Scientist: The target is a DUF982 domain-containing protein from Rhizobiaceae, possibly a single domain of it: MLSVIWDNALAILLPGMPRAMEIKDPRNAMFVLAEKWPVTYGRAFQRALAFCAKAIEGKCSPSKARLAFLAAAREANVVVVR

The starting binder is an antibody Fv: VH: QVQLVQSGAEVKKPGSSVKVSCKASGGSFRNSVFSWVRQAPGQGLEWMGWIYPKDGDTNYAQKFQGRVIITADESSNTAYMELNSLKSEDTAVYYCAKSPARRRSGGSNDTRGAFNIWGQGTMVTVSS VL: DIVLTQTPLSLPVSLGDQASISCRSSQSNPIFPFLSSLHWYLQKPGQSPKLLIYKVSNRASGVPDRFSGSGSGTDFTLKISRVEAEDLGVYFCSQSNLLSSTTFGAGTKLELK

Predicted complex (target, then binder):
Amino acid sequence: MLSVIWDNALAILLPGMPRAMEIKDPRNAMFVLAEKWPVTYGRAFQRALAFCAKAIEGKCSPSKARLAFLAAAREANVVVVR
Amino acid sequence: QVQLVQSGAEVKKPGSSVKVSCKASGGSFRNSVFSWVRQAPGQGLEWMGWIYPKDGDTNYAQKFQGRVIITADESSNTAYMELNSLKSEDTAVYYCAKSPARRRSGGSNDTRGAFNIWGQGTMVTVSS
Amino acid sequence: DIVLTQTPLSLPVSLGDQASISCRSSQSNPIFPFLSSLHWYLQKPGQSPKLLIYKVSNRASGVPDRFSGSGSGTDFTLKISRVEAEDLGVYFCSQSNLLSSTTFGAGTKLELK
Repeated sequence: MLSVIWDNALAILLPGMPRAMEIKDPRNAMFVLAEKWPVTYGRAFQRALAFCAKAIEGKCSPSKARLAFLAAAREANVVVVR
Repeated sequence: QVQLVQSGAEVKKPGSSVKVSCKASGGSFRNSVFSWVRQAPGQGLEWMGWIYPKDGDTNYAQKFQGRVIITADESSNTAYMELNSLKSEDTAVYYCAKSPARRRSGGSNDTRGAFNIWGQGTMVTVSS
Repeated sequence: DIVLTQTPLSLPVSLGDQASISCRSSQSNPIFPFLSSLHWYLQKPGQSPKLLIYKVSNRASGVPDRFSGSGSGTDFTLKISRVEAEDLGVYFCSQSNLLSSTTFGAGTKLELK
């Protein structure tokens, strides 16, 4: 599987974590949404999972998945550092 | 104490519709996910769909897409399931069930996707 | 669609026996296995289902430690170390996925010989 990497990695600060976490691609974003996110439901959360999966499958642009992830961060009040 | 109390049994004719209510008490209604699961007599469990009341998002099982409507009313802490175009095969006990939408502090022990609270069930009988 | 196959469909036991129930997922190729979780429920006669085990091996609140779950990939097992009368009923496995639907197995009836 070819790597689908964002041009510029994101950095987020999850609730209760002392340091920001780097998110560099849609697969990394999906894992964080599934395993570390403060919520497991929500429109933006669901869209971020779906677009990241589509981006990995080559069915949408990595940029669209990145924007969907940023919207999920806003929905969940997850701070985006970079 | 979180409880889910459902509306009473119903007898329906084929071609009609039924709307079952599920009133939640205790806990946070809008930060929970409500699912509907049915069980035909002597049969297993069949998931129908869920609603997240906070944003109204729904997801339906493919089998029921186009026939089921799941809604929620935050003012009464009540979820609803409406099933249209009833057939005799729709005779079943209909359960509502609840999952948490927020991850617990500490993360790894959430009951994500599991139905940790169930209503008492509503028998819907469809007969000609 | 995912199909969950439970075996056996009926499990006759004596009180005090060990019991073992299998659940096999037909999940042919989940690209994202971390999106899925496997759960177990007990439905006693005349009652609503009750959560026993979530995420393969975690006991729900109030569930005795004689219940344990295990498994990985497509093969999962629920074990009861010493069956008690209150354990009788139908056991269902269920697989949930964050992007898709929830599926239940057909059930295993734990009953006295």

Where does it sit?

Colleague: Across a helical surface including target M30, A34, L49 and A53, and the adjoining loop from W37 to G42. The structures and binding outcomes here are all computed predictions, not assay measurements. Binder residues are labelled heavy or light, and numbering is sequential along each chain.

Scientist: Which way does binding move with heavy D57S and light L99M?

Colleague: Upward, by prediction, so this becomes the working design. In CDR-H2, serine gives up a salt bridge to target R43 but still touches it. In CDR-L3, the longer methionine retains target L49 and A50 and reaches A53. That extra nonpolar contact may help, though neither change is isolated.

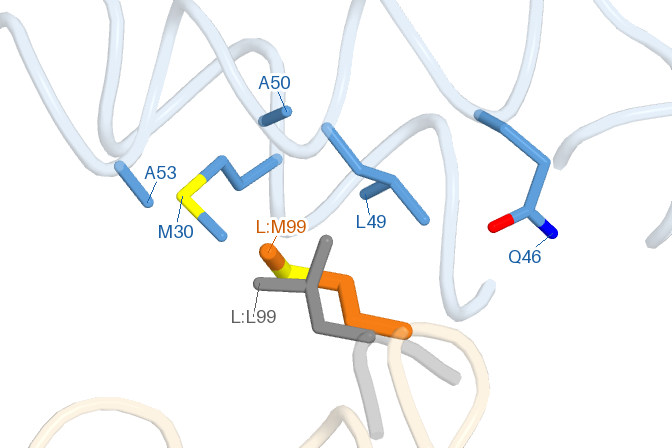
Light L99M near target L49, A50 and A53, with the old side chain gray, the new one orange and target residues blue. Each close-up shows one of several predicted models, with close polar atoms joined by dashes; a bond that most other predictions lack is treated as absent in the text.

Scientist: What happens with heavy G106Y and light M99L?

Colleague: Predicted binding stays put, so neither is carried forward. The CDR-H3 tyrosine meets target M17 and K36, where glycine had no lasting contact, while leucine loses target A53. A gain and a loss may be cancelling.

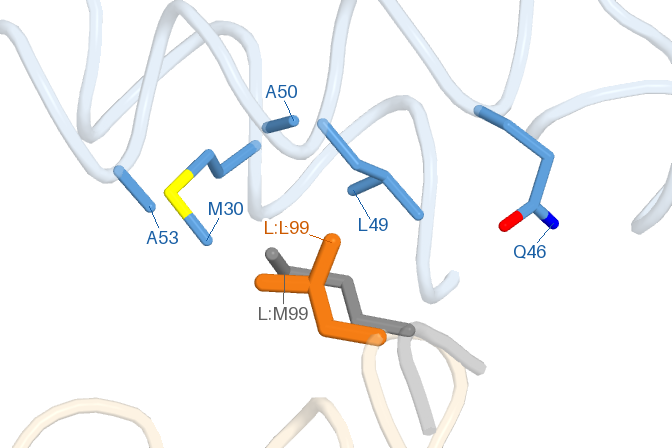
Light M99L beside target L49, A50 and A53.

Scientist: Give me a call on heavy R103L with light L35Y: keep, cut, or indifferent?

Colleague: Cut; predicted binding worsens. Heavy R103, in CDR-H3, hydrogen-bonds to the backbone of target A34, E35 and W37. Leucine's side chain cannot, although the main-chain bond to target P38 survives. In CDR-L1, tyrosine loses the contact light L35 made with target M30. Either loss could matter.

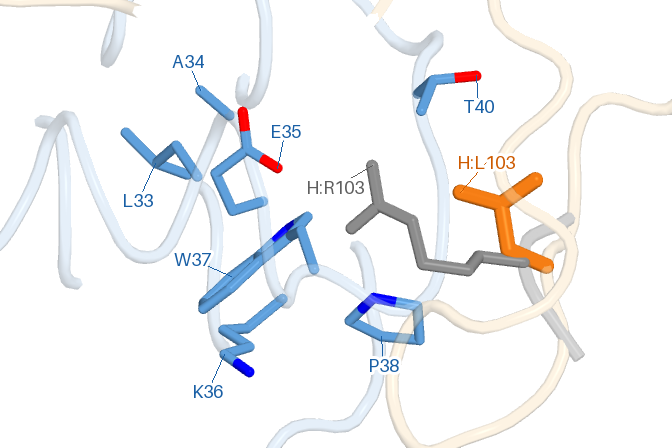
Heavy R103L with target A34, E35, W37 and P38.

Scientist: Where does light F32E take binding?

Colleague: Downward, in the prediction. This CDR-L1 phenylalanine rests against target M30, A53 and I56, while glutamate finds no stable partner. A charged group is probably a poor match for that hydrophobic patch.

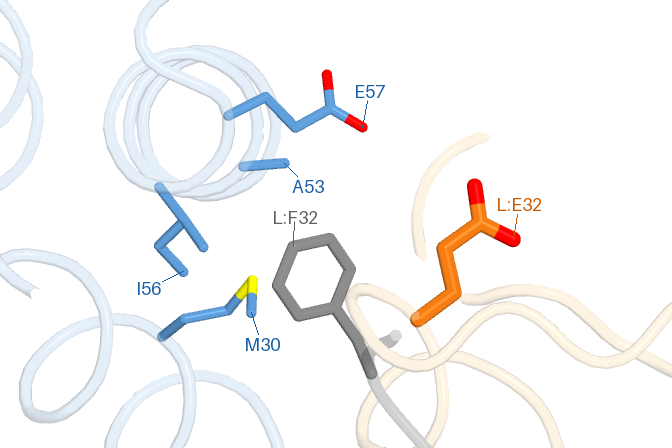
Light F32E near target M30, A53 and I56.

Scientist: Suppose heavy Y52M and D55G go in together. What happens?

Colleague: Predicted binding falls sharply. Both lie in CDR-H2. Methionine retains the tyrosine's contact with target Y41 but loses G42. Glycine gives up the aspartate's hydrogen bonds with target R43, and heavy S57 loses touch with that arginine too. Glycine may also loosen the loop, but the two effects cannot be separated.

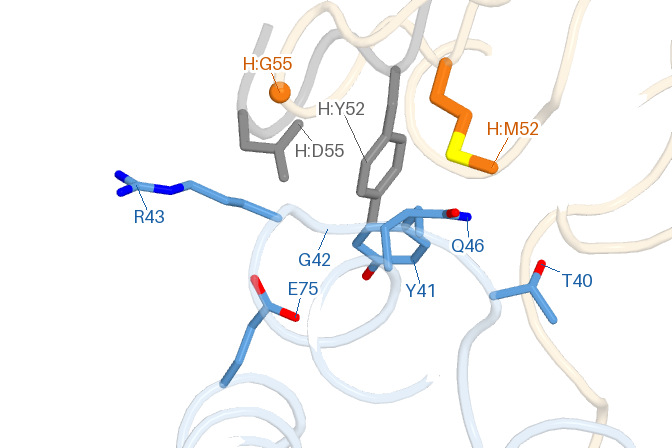
Heavy Y52M and D55G with target Y41, G42 and R43.

Scientist: Keep, cut, or indifferent on heavy V33A with heavy G106Y?

Colleague: Keep; modelled binding improves, and both join the working design. In CDR-H1, alanine touches target Y41 as valine did. The tyrosine adds contact with target M17 and K36, this time with a hydrogen bond to K36. The gain could come from that, from less bulk beside target Y41, or both.

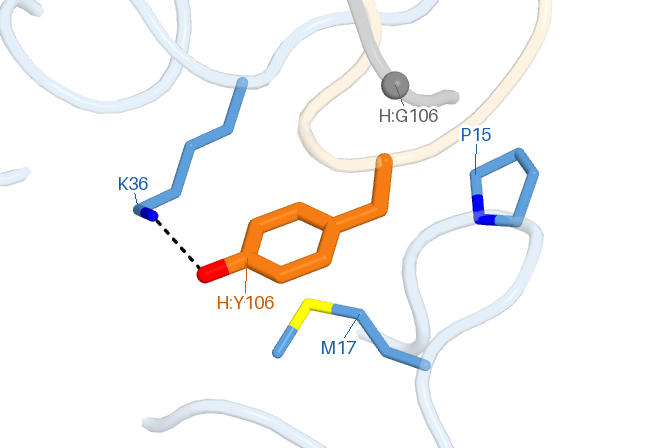
Heavy G106Y near target P15, M17 and K36, with the old binder overlaid on the new pose.

Scientist: Which direction with heavy Y106W and light F32Y?

Colleague: Neither; predicted binding is level, and the working design stands. Tryptophan stays against target M17 but loses K36, including the hydrogen bond. Light Y32 covers target M30, A53 and I56 as phenylalanine did, suggesting that the patch accepts either ring.

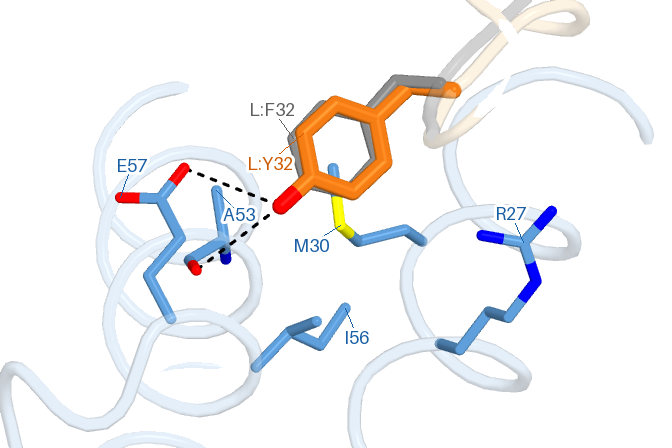
Light F32Y beside target M30, A53 and I56.

Scientist: What if heavy R104K is introduced?

Colleague: Binding is expected to stay about the same, so arginine remains. Neither side chain at this CDR-H3 position engages the target consistently, and the positive charge is preserved.

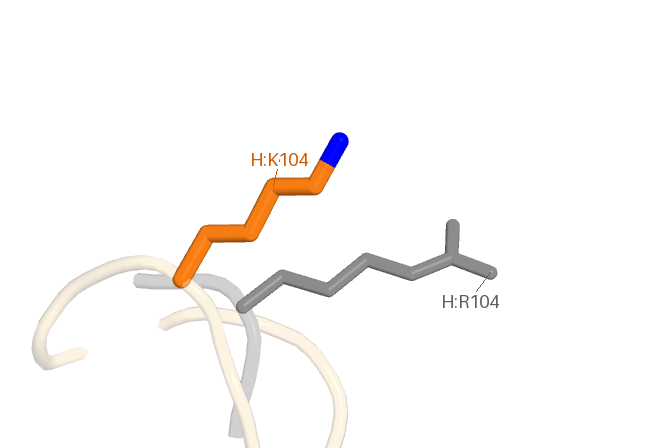
Heavy R104K, with no target residue close enough to draw.

Scientist: Your call on light F32N with light F34A?

Colleague: Cut; computed binding weakens. Asparagine only grazes target M30 and A53 and loses I56. Light F34 lay against target M30, F31, A34 and E35, of which alanine retains just E35. Removing both rings probably leaves too little hydrophobic cover, even though neighbouring side chains pick up contacts.

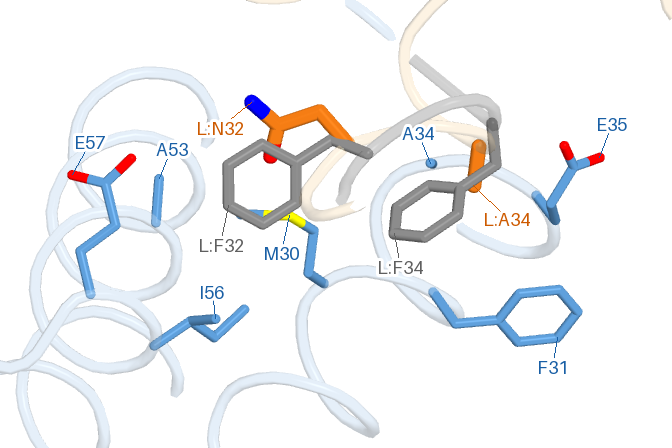
Light F32N and F34A with target M30, F31, A34, E35 and A53.

Scientist: How does binding move with light L35R?

Colleague: Downward, by prediction. Leucine's contact with target M30 goes, and arginine merely brushes target E35. Heavy R112 also loses its salt bridge to that glutamate, so the new charge may disturb an existing pairing without replacing it.

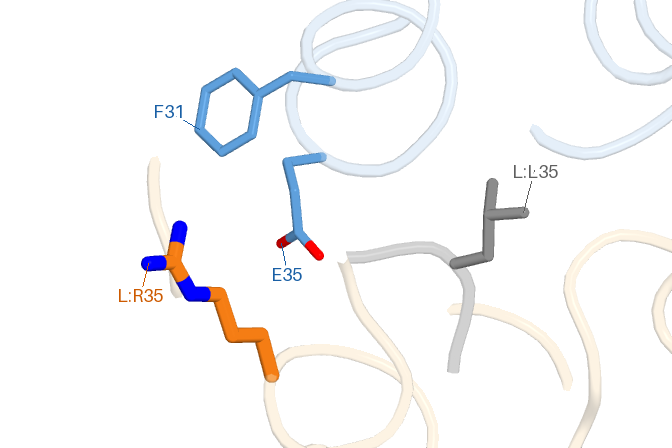
Light L35R near target F31 and E35, with the old binder overlaid on the new pose.

Scientist: Say heavy S57R goes in. What follows?

Colleague: A large drop in predicted binding. Serine sat against target R43, whereas arginine brings another positive charge close to it. Repulsion is the likely cause, perhaps with crowding.

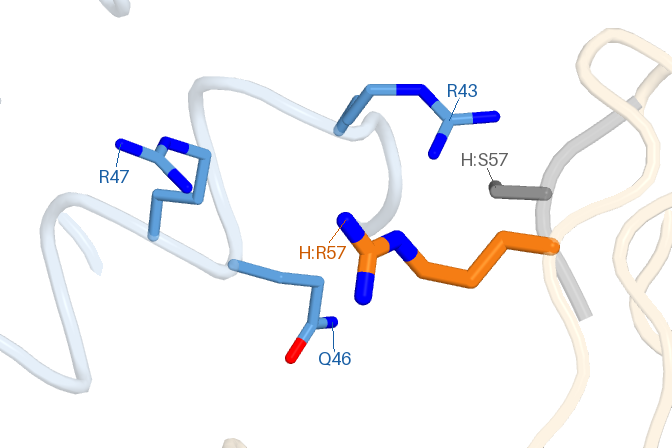
Heavy S57R beside target R43, Q46 and R47.

Scientist: Is the design with heavy Y106I and light F32L a keep, a cut, or indifferent?

Colleague: A cut; modelled binding worsens. Isoleucine touches target G16 and M17 but loses K36 and its hydrogen bond. Leucine retains target M30 and A53 but misses I56. Being hydrophobic may not be enough without a ring's reach, though either change could be responsible.

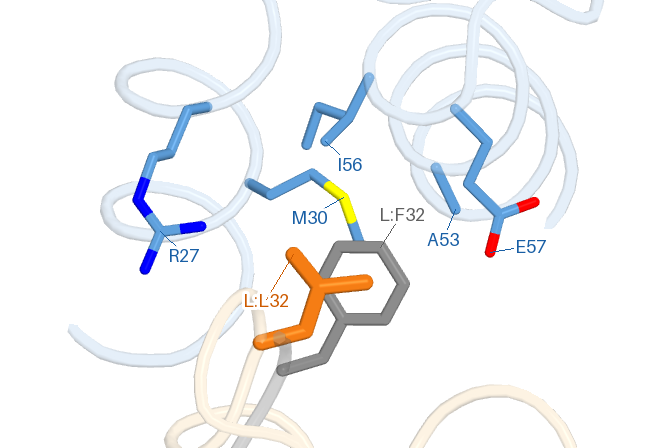
Light F32L with target M30, A53 and I56.

Scientist: Which way with heavy G113R?

Colleague: Upward in the prediction, and it enters the working design. This CDR-H3 glycine had no lasting contact. Arginine lies against target Y41 and hydrogen-bonds to target Q46 and the T40 backbone. Its length and hydrogen-bond donors appear to outweigh the losses: heavy Y106 leaves target M17 and K36, and heavy R112 loses its bond to the backbone of target A34.

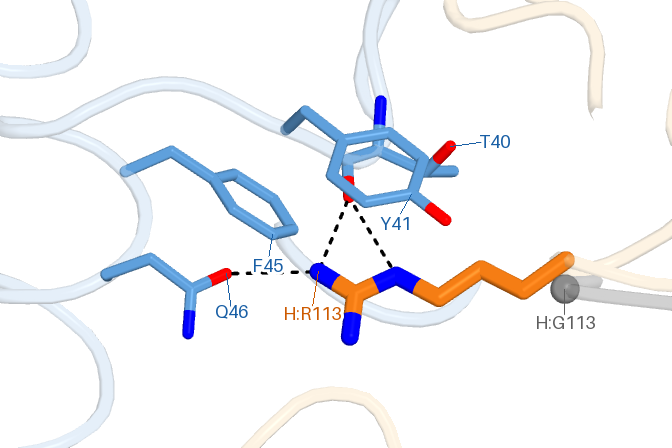
Heavy G113R among target T40, Y41, F45 and Q46.

Scientist: What happens on adding heavy A101V and light I31K?

Colleague: Predicted binding holds steady, so neither is adopted. In CDR-H3, valine adds target V39 while retaining Y41 and the hydrogen bonds to T40. In CDR-L1, lysine preserves the bond to target R27. These bonds use the binder's backbone, which may explain the tolerance.

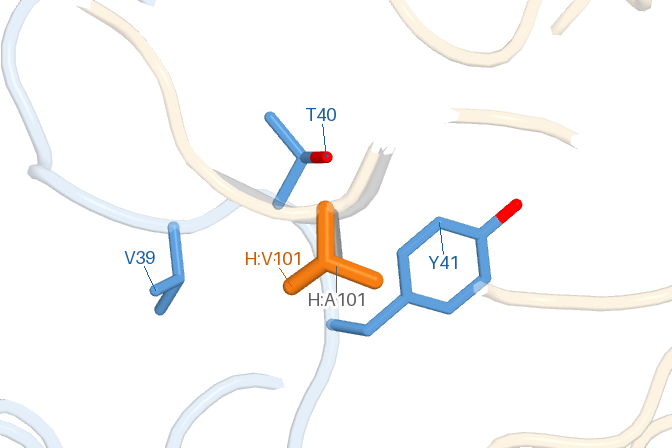
Heavy A101V beside target V39, T40 and Y41.

Scientist: Keep, cut, or indifferent on heavy Y52W?

Colleague: Cut; predicted binding is far worse. Tryptophan adds target V39 to Y41 and G42, but the binder shifts position. Heavy A101 loses a hydrogen bond to target T40, heavy R103 loses its bond to target A34, and heavy D55 no longer nestles against target R43. The larger ring seems to fit only by unsettling other contacts.

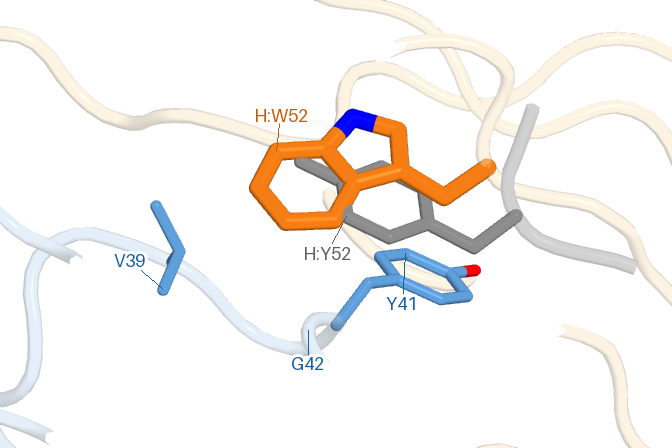
Heavy Y52W with target V39, Y41 and G42.

Scientist: Where does binding go with light F32E and M99L together?

Colleague: Steeply downward, by prediction. Glutamate again abandons target M30, A53 and I56. Methionine's contacts with target L49 and A53 give way to leucine's glancing ones with Q46 and A50. Both changes withdraw from the same hydrophobic surface, so the losses may compound.

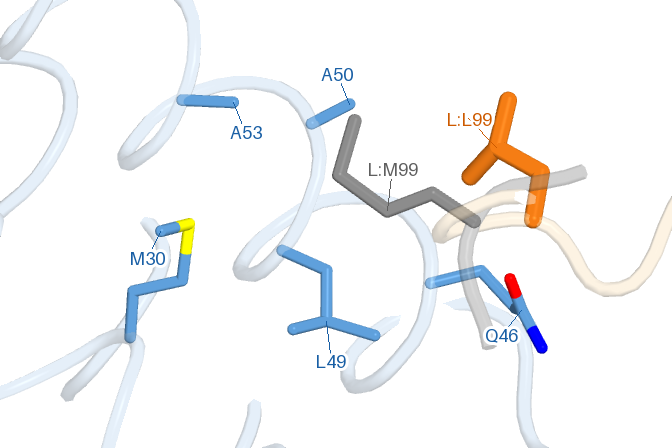
Light M99L near target Q46, L49, A50 and A53.

Scientist: What is your call on heavy A33M?

Colleague: Cut; computed binding declines. Methionine touches target Y41 just as alanine does, so the contacts don't explain the result. Space there may be limited.

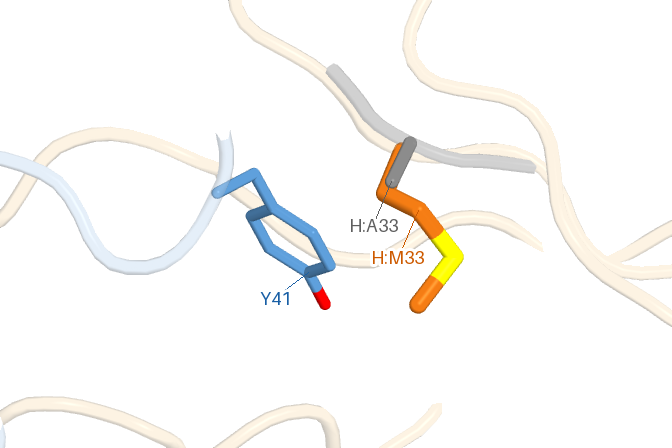
Heavy A33M beside target Y41.

Scientist: Which design comes out best overall?

Colleague: The one carrying heavy V33A, D57S, G106Y and G113R with light L99M. It is predicted to bind far better than the start, and its interface is modelled with confidence.

Its sequence is: VH: QVQLVQSGAEVKKPGSSVKVSCKASGGSFRNSAFSWVRQAPGQGLEWMGWIYPKDGSTNYAQKFQGRVIITADESSNTAYMELNSLKSEDTAVYYCAKSPARRRSYGSNDTRRAFNIWGQGTMVTVSS VL: DIVLTQTPLSLPVSLGDQASISCRSSQSNPIFPFLSSLHWYLQKPGQSPKLLIYKVSNRASGVPDRFSGSGSGTDFTLKISRVEAEDLGVYFCSQSNLMSSTTFGAGTKLELK

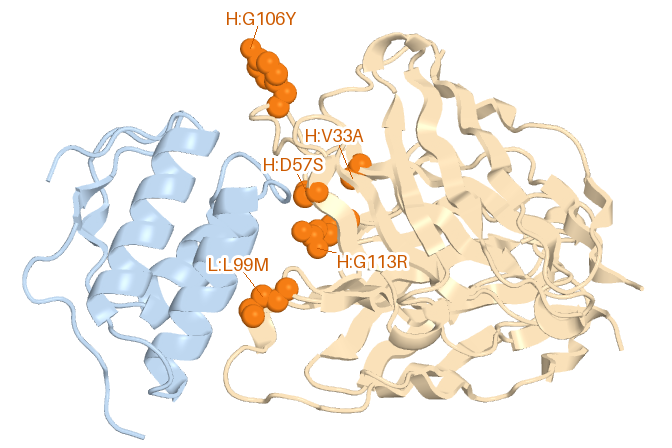
The final complex, with the target pale blue, the binder pale orange and side chains that differ from the start as orange spheres.

Scientist: So what does this target want from a binder?

Colleague: The predictions favor hydrophobic cover on its helices: an aromatic ring at light 32 over target M30, A53 and I56, supported by light F34, L35 and M99.

Around the target's loop, they favor hydrogen bonds, many to its backbone, from heavy R103, heavy R113 and the main chain of heavy A101, while heavy R112 pairs with target E35. Target Y41 is best served by heavy W50, heavy Y52 and a small residue at heavy 33, and target R43 by heavy D55 and S57. The role of heavy Y106 is less certain, since its contacts do not persist.

They disfavor charge at light 32 or 35, a positive side chain facing target R43, and extra bulk at heavy 33 or 52.